Fitting an antibody to an ABM domain protein

How does an antibody grip a surface where charges sit right beside aromatic rings and small nonpolar patches? That is the problem posed by this site on an ABM domain-containing protein from Rhodospirillales, which spans helix, loop and strand.

The target sequence is: MVTEFADILVKPGMEQDFIAGAQKSKPLFLASKGCHGMSVQRLVEEPTRFVLLVQWESVAAHEAFRATEAFTQWRANVSACFEKPPQVWHGEVVI

The starting antibody Fv is: VH: EVQLVQSGAEVKKPGESLRISCKGSGYTFAYYFIEWVRQMPGKGLEWMGDILPLNSVTTYSPSFQGHVTISADKSISTAYLQWSSLKASDTAMYYCARPDGYDEWPFDYWGQGTLVTVSS VL: DIVMTQTPLSLPVTPGEPASISCKSSQSLLGRIKRINYLTWYLQKPGQSPQLLIYWASKRYSGVPDRFSGSGSGTDFTLKISRVEAEDVGVYYCQNTYTRPTTFGQGTKLEIK

HC and LC mark the antibody's heavy and light chains, numbered sequentially along each chain. Every structure and outcome here comes from computation, with no affinity measured. Each trial modifies the best design so far, which we call the reference.

Trial 1 combines HC Leu52Val/Leu54Phe with LC Tyr38Leu. Both CDR-H2 leucines rest on target Ala76, and the CDR-L1 tyrosine lies against target Pro85. The variant ranks far lower and cannot be placed reliably on the target. Reshaping these contacts may spoil the fit, but we cannot single out one substitution.

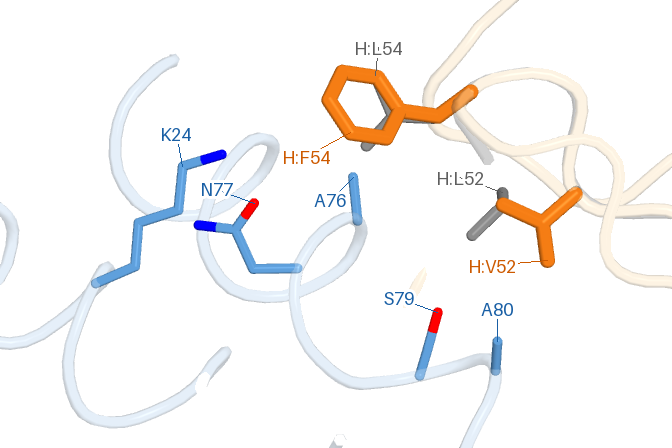
HC Leu52Val/Leu54Phe is overlaid on the reference pose, with old side chains gray, new ones orange, and target residues, including Ala76 and Ala80, blue. The close-ups each come from a single predicted structure, whose polar contacts are dashed; only those that persist from model to model count as bonds in the text.

Trial 2 pairs HC Tyr102Asp with LC Tyr98Thr. The CDR-H3 tyrosine nestles among target Phe71, Trp74, Arg75, Phe82 and Pro86, hydrogen bonding to Trp74, while the CDR-L3 tyrosine touches target Lys84. Computed binding goes down sharply, leaving no dependable pose. Putting a small charged group in a largely aromatic pocket is a plausible cause, though the LC substitution may contribute.

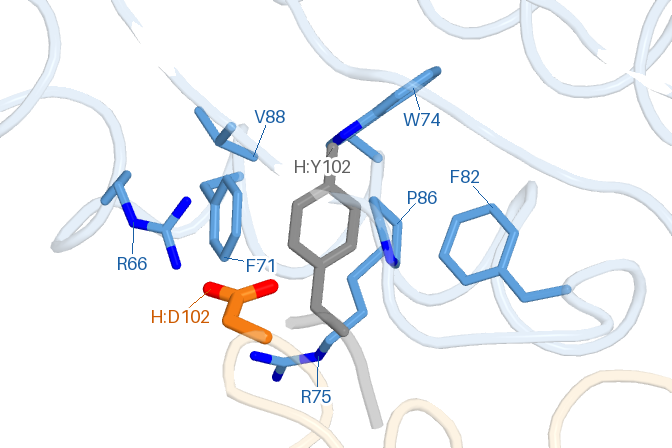
HC Tyr102Asp is overlaid on the reference pose among target Phe71, Trp74, Arg75 and Phe82.

Trial 3 makes LC Pro101Leu, at a CDR-L3 position with no steady target contact. The modelled interface improves, and this becomes the reference. The leucine makes no steady contact either, but LC Arg100 gains hydrogen bonds to the backbone of target Ala80 and Glu83. LC Tyr98 gains one to target Lys84, which LC Thr99 stops touching. Removing proline's backbone constraint probably lets the loop settle differently.

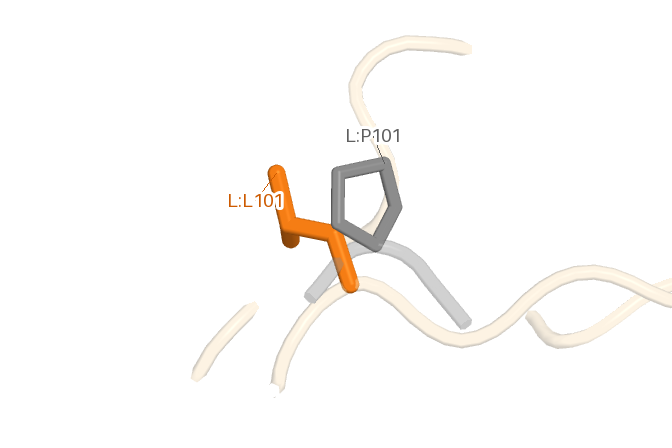
LC Pro101Leu is shown with no target residue near enough to draw.

Trial 4 tests HC Tyr102Val alone, replacing the ring in the target's aromatic pocket. This is predicted to diminish binding greatly, and no convincing complex emerges. Nonpolar character alone seems insufficient, since valine lacks both tyrosine's reach and its hydroxyl.

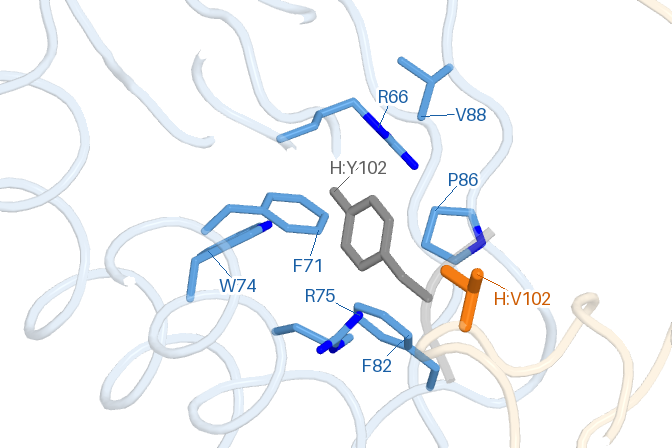
HC Tyr102Val is overlaid on the reference pose beside target Phe71, Trp74 and Phe82.

Trial 5 brings us to CDR-H1 with HC Tyr31Lys. The tyrosine lies along the target helix, over Glu69, Thr72, Gln73 and Ala76. The design ranks far lower, with its placement uncertain. A flexible lysine apparently cannot replace the ring's broad packing in this background.

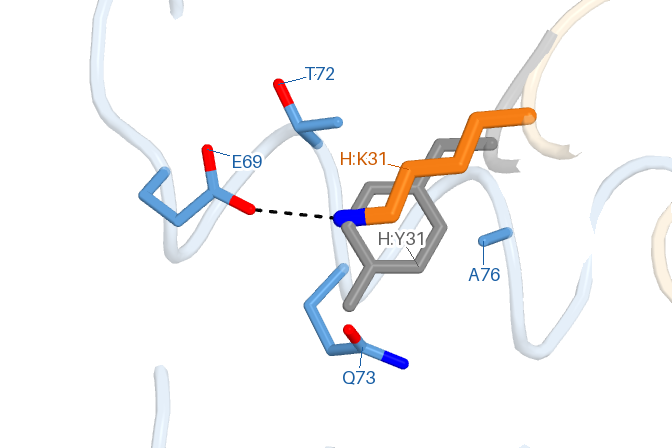
HC Tyr31Lys appears with target Glu69, Thr72, Gln73 and Ala76.

Trial 6 is HC Thr28Asn/Val57Leu. The CDR-H1 threonine only grazes target Glu69, while the CDR-H2 valine sits on target Ala80. The modelled interface deteriorates severely, and no trustworthy pose remains. The longer leucine might crowd the helix, but its effect cannot be separated from the asparagine's.

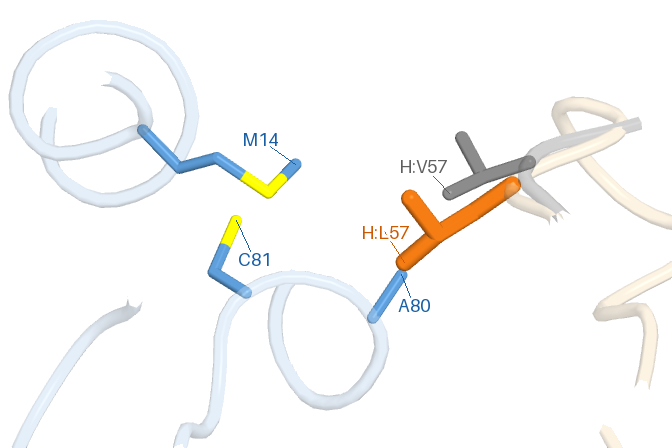
HC Val57Leu is overlaid on the reference pose near target Met14, Ala80 and Cys81.

Trial 7 joins HC Leu52Phe with LC Ile36Tyr. The leucine touches target Ala76, and the CDR-L1 isoleucine has no persistent target partner. Computed binding goes up substantially, and both substitutions carry forward. HC Phe52 now covers target Ala76 and Ala80, whose small side chains plausibly leave room for a flat ring. LC Tyr36 makes no steady contact, although nearby LC Arg32 gains packing on target Arg49 and a backbone hydrogen bond to target Gln87. A few contacts elsewhere are lost, and either substitution could be behind the net gain.

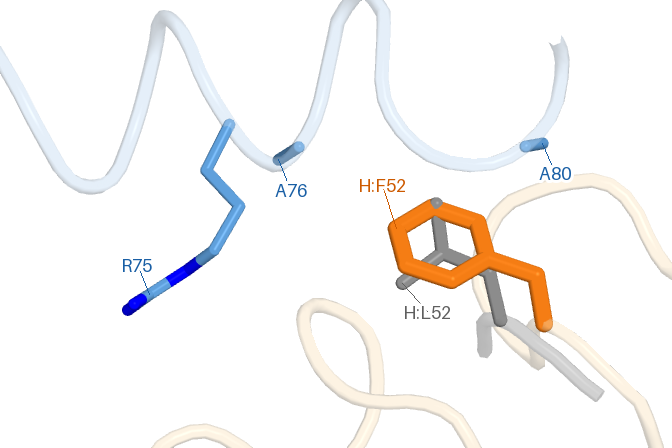
HC Leu52Phe appears with target Arg75, Ala76 and Ala80.

Trial 8 makes HC Phe33Ile/Tyr102Trp and LC Gly31Leu. The CDR-H1 phenylalanine contacts target Ser79 and Ala80, the tyrosine fills the aromatic pocket, and the CDR-L1 glycine brushes target Gln87. This combination ranks far lower and yields no reliable pose. Tryptophan may be too bulky for the pocket, though either other substitution could also be responsible.

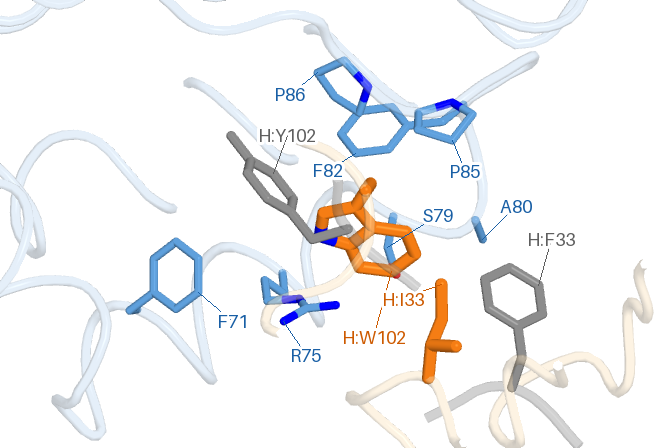
HC Phe33Ile/Tyr102Trp is shown with target Phe71, Arg75, Ser79, Ala80 and Phe82.

Trial 9 applies HC Tyr31Lys to the current reference, where the tyrosine covers target Thr72, Gln73 and Ala76 and hydrogen bonds to Gln73. Computed binding goes down steeply. Lysine keeps the hydrogen bond and the Ala76 contact but gives up the other packing. Farther away, HC Trp105 loses contact with target Phe82 and Lys84, suggesting that the disturbance spreads across the interface.

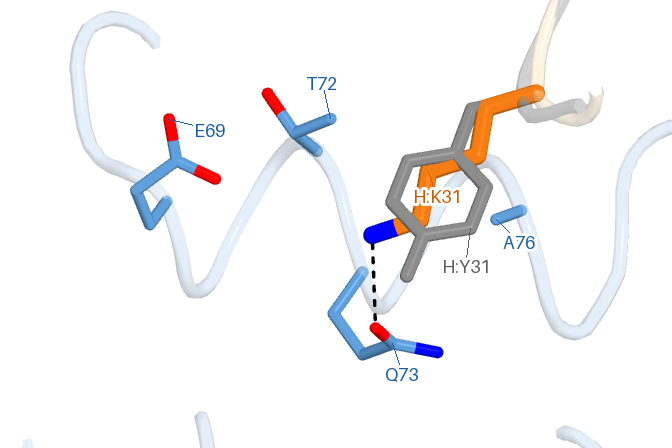
HC Tyr31Lys is drawn beside target Glu69, Thr72, Gln73 and Ala76.

Trial 11 aside for numbering, see below.

Trial 10 uses LC Gly31Phe/Arg100Lys. The glycine skims target Gln87, while the arginine hydrogen bonds to the backbone of target Ser79 and Glu83, close to the like charge of target Lys11. The pair is predicted to diminish binding greatly, and its position on the target is unresolved. A ring may not fit where glycine sits, and lysine keeps the charge while offering fewer hydrogen bonding options than arginine.

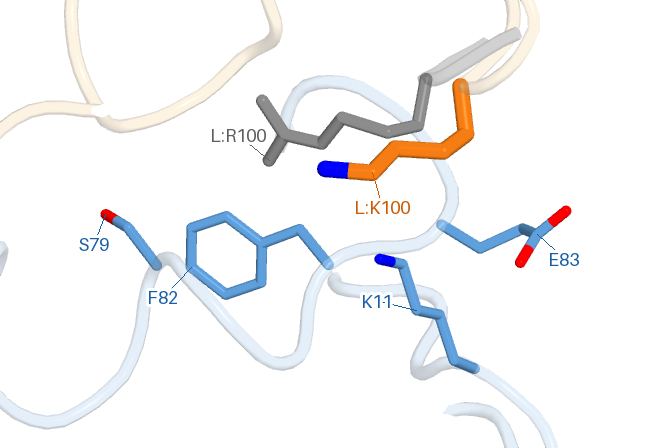
LC Arg100Lys is overlaid on the reference pose near target Lys11, Ser79, Phe82 and Glu83.

Trial 11 is HC Tyr31Lys/Glu104Thr. The tyrosine lies on the helix as before, and the CDR-H3 glutamate has no steady target contact. The design ranks lower. HC Lys31 now forms a salt bridge with target Glu69 and contacts Thr72, Gln73 and Ala76, while HC Thr104 finds no partner. However, HC Trp105 again lets go of target Phe82 and Lys84, and LC Tyr38 leaves target Pro85. Those losses may outweigh the new charge pair.

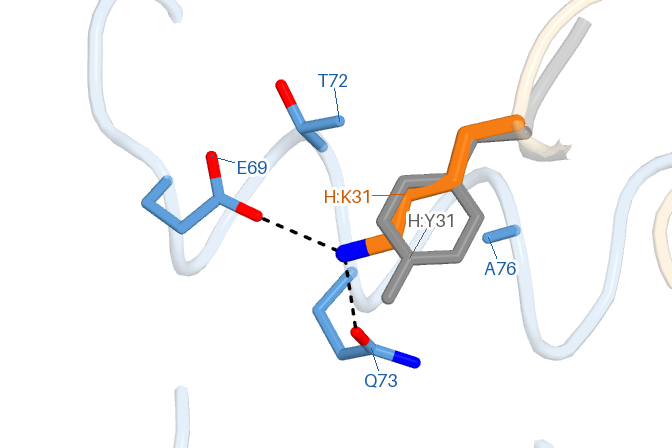
HC Tyr31Lys is shown near target Glu69, Thr72, Gln73 and Ala76.

Trial 12 is HC Tyr31Lys/Pro99Asn/Glu104Thr. The tyrosine starts with the same helix contacts, and neither CDR-H3 residue steadily touches the target. Together these are predicted to boost binding, and all three enter the reference. HC Lys31 pairs with target Glu69, touches Ala76, and hydrogen bonds to Gln73 and, through its backbone, Arg75. HC Asn99 and Thr104 make no steady contact, but HC Asp100 gains packing and a backbone hydrogen bond with target Arg75. Only Pro99Asn separates this design from trial 11, so it makes the difference in this background, perhaps by letting the CDR-H3 backbone adjust.

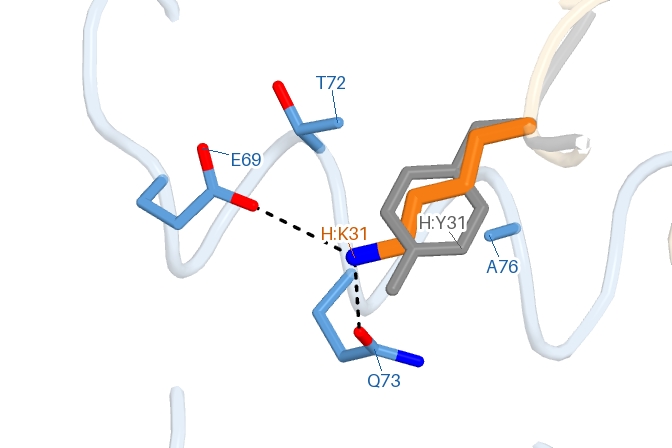
HC Tyr31Lys appears alongside target Glu69, Thr72, Gln73 and Ala76.

Trial 13 combines HC Lys31Ser with LC Thr99Asp. The lysine holds the contacts we just saw, and the CDR-L3 threonine leans on target Lys84. Computed binding is about unchanged, so the reference stays. Serine retains only the backbone hydrogen bond to target Arg75, and aspartate still packs against target Lys84. The lysine's salt bridge may therefore be worth little, unless the aspartate compensates for its loss.

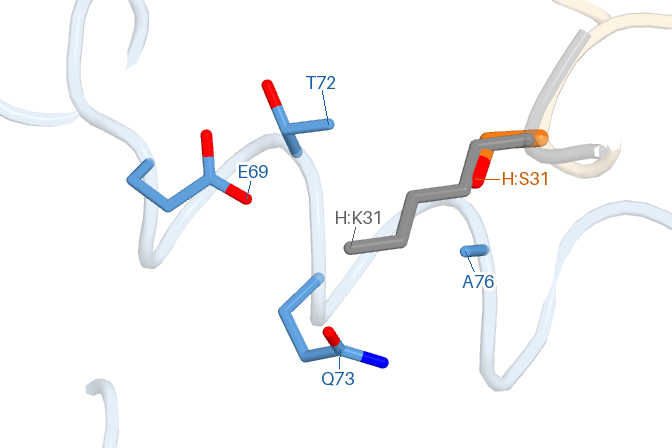
HC Lys31Ser is shown with target Glu69, Thr72, Gln73 and Ala76.

Trial 14 makes LC Ile33Phe in CDR-L1. The isoleucine packs against Gln87 and Trp89 on the target strand, with a backbone hydrogen bond to Gln87. The modelled interface deteriorates. Phenylalanine keeps only the Trp89 contact. Despite some new packing on the strand elsewhere, HC Asp100, HC Trp105 and LC Tyr38 each lose a packing contact. The larger ring probably displaces the loop.

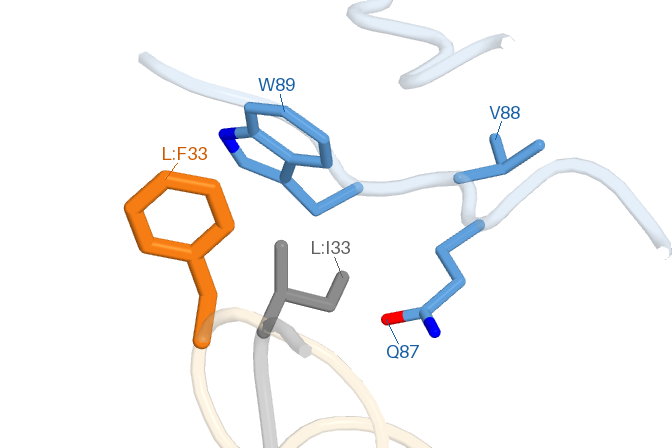
LC Ile33Phe appears with target Gln87, Val88 and Trp89.

Trial 15 brings together HC Tyr102Ser and LC Ile33Ser/Arg100Phe. The original residues engage the target's aromatic pocket, its strand and its Glu83 backbone, respectively. The variant ranks far lower, without a credible pose. Both serines remove packing surface, a likely cost, but the individual effects are unknown.

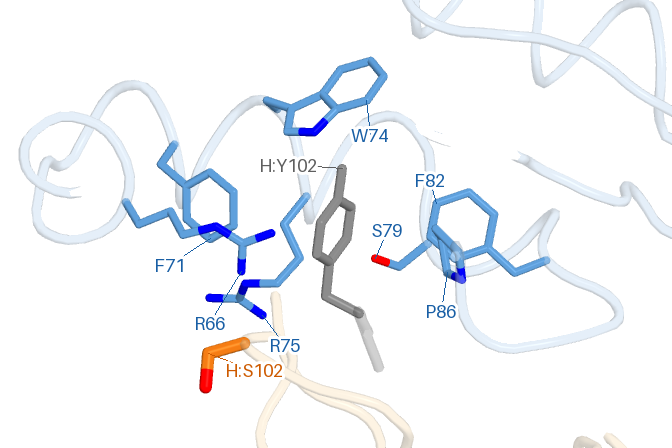
HC Tyr102Ser is overlaid on the reference pose among target Phe71, Trp74, Arg75 and Phe82.

Trial 16 pairs HC Asp100Tyr with LC Tyr38Phe. The aspartate lies against target Arg75 and bonds to it through its backbone, while the tyrosine touches target Pro85 and Gln87. Computed binding goes down heavily, and the complex cannot be modelled with confidence. Exchanging a small acid for a bulky ring beside arginine could explain this, although the lost LC hydroxyl may matter too.

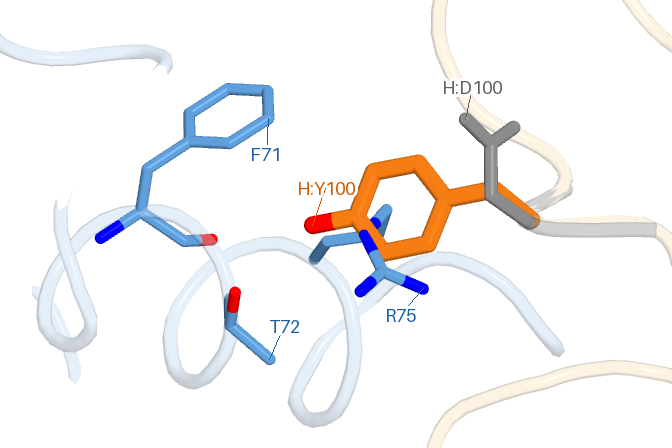
HC Asp100Tyr is overlaid on the reference pose near target Phe71, Thr72 and Arg75.

The best design overall comes from trial 12 and ranks far higher than the start. It carries HC Tyr31Lys/Leu52Phe/Pro99Asn/Glu104Thr and LC Ile36Tyr/Pro101Leu, and its interface is confidently predicted.

Its sequence is: VH: EVQLVQSGAEVKKPGESLRISCKGSGYTFAKYFIEWVRQMPGKGLEWMGDIFPLNSVTTYSPSFQGHVTISADKSISTAYLQWSSLKASDTAMYYCARNDGYDTWPFDYWGQGTLVTVSS VL: DIVMTQTPLSLPVTPGEPASISCKSSQSLLGRIKRYNYLTWYLQKPGQSPQLLIYWASKRYSGVPDRFSGSGSGTDFTLKISRVEAEDVGVYYCQNTYTRLTTFGQGTKLEIK

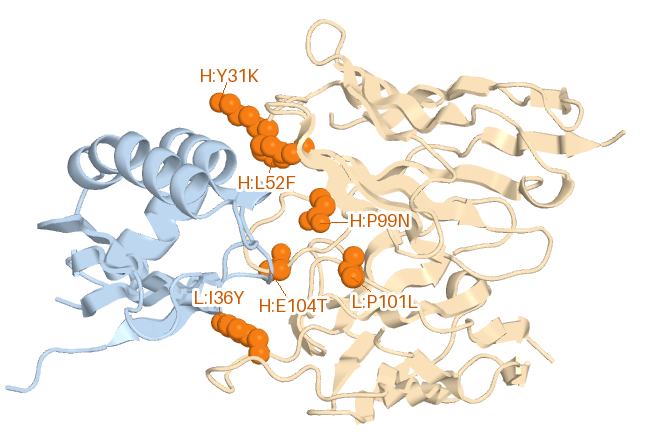
The whole complex shows the target in pale blue and the binder in pale orange, with side chains that differ from the start as orange spheres.

So what does this target want? The predictions favor tyrosine at HC 102, in the pocket lined by target Phe71, Trp74, Arg75 and Phe82. Along the target's Ala76 to Ala80 stretch, the favored design uses HC Phe33, Phe52 and a compact Val57, with Phe52 tested only alongside LC Tyr36. Small acids at HC 100 and 103 meet target Arg75 and Arg66. The rings of HC Trp105 and LC Tyr38 cover target Pro85, while LC Arg32 and Ile33 hold target Gln87 through backbone hydrogen bonds.

The predictions also favor replacing the prolines at LC 101 and HC 99 with leucine and asparagine, which seem to act through their neighbors. At HC 31 they favor tyrosine unless CDR-H3 carries Asn99 and Thr104, where lysine is accommodated. They argue against shrinking or otherwise replacing the pocket tyrosine, putting a bulky ring at LC 33, and trading broad packing for a salt bridge alone.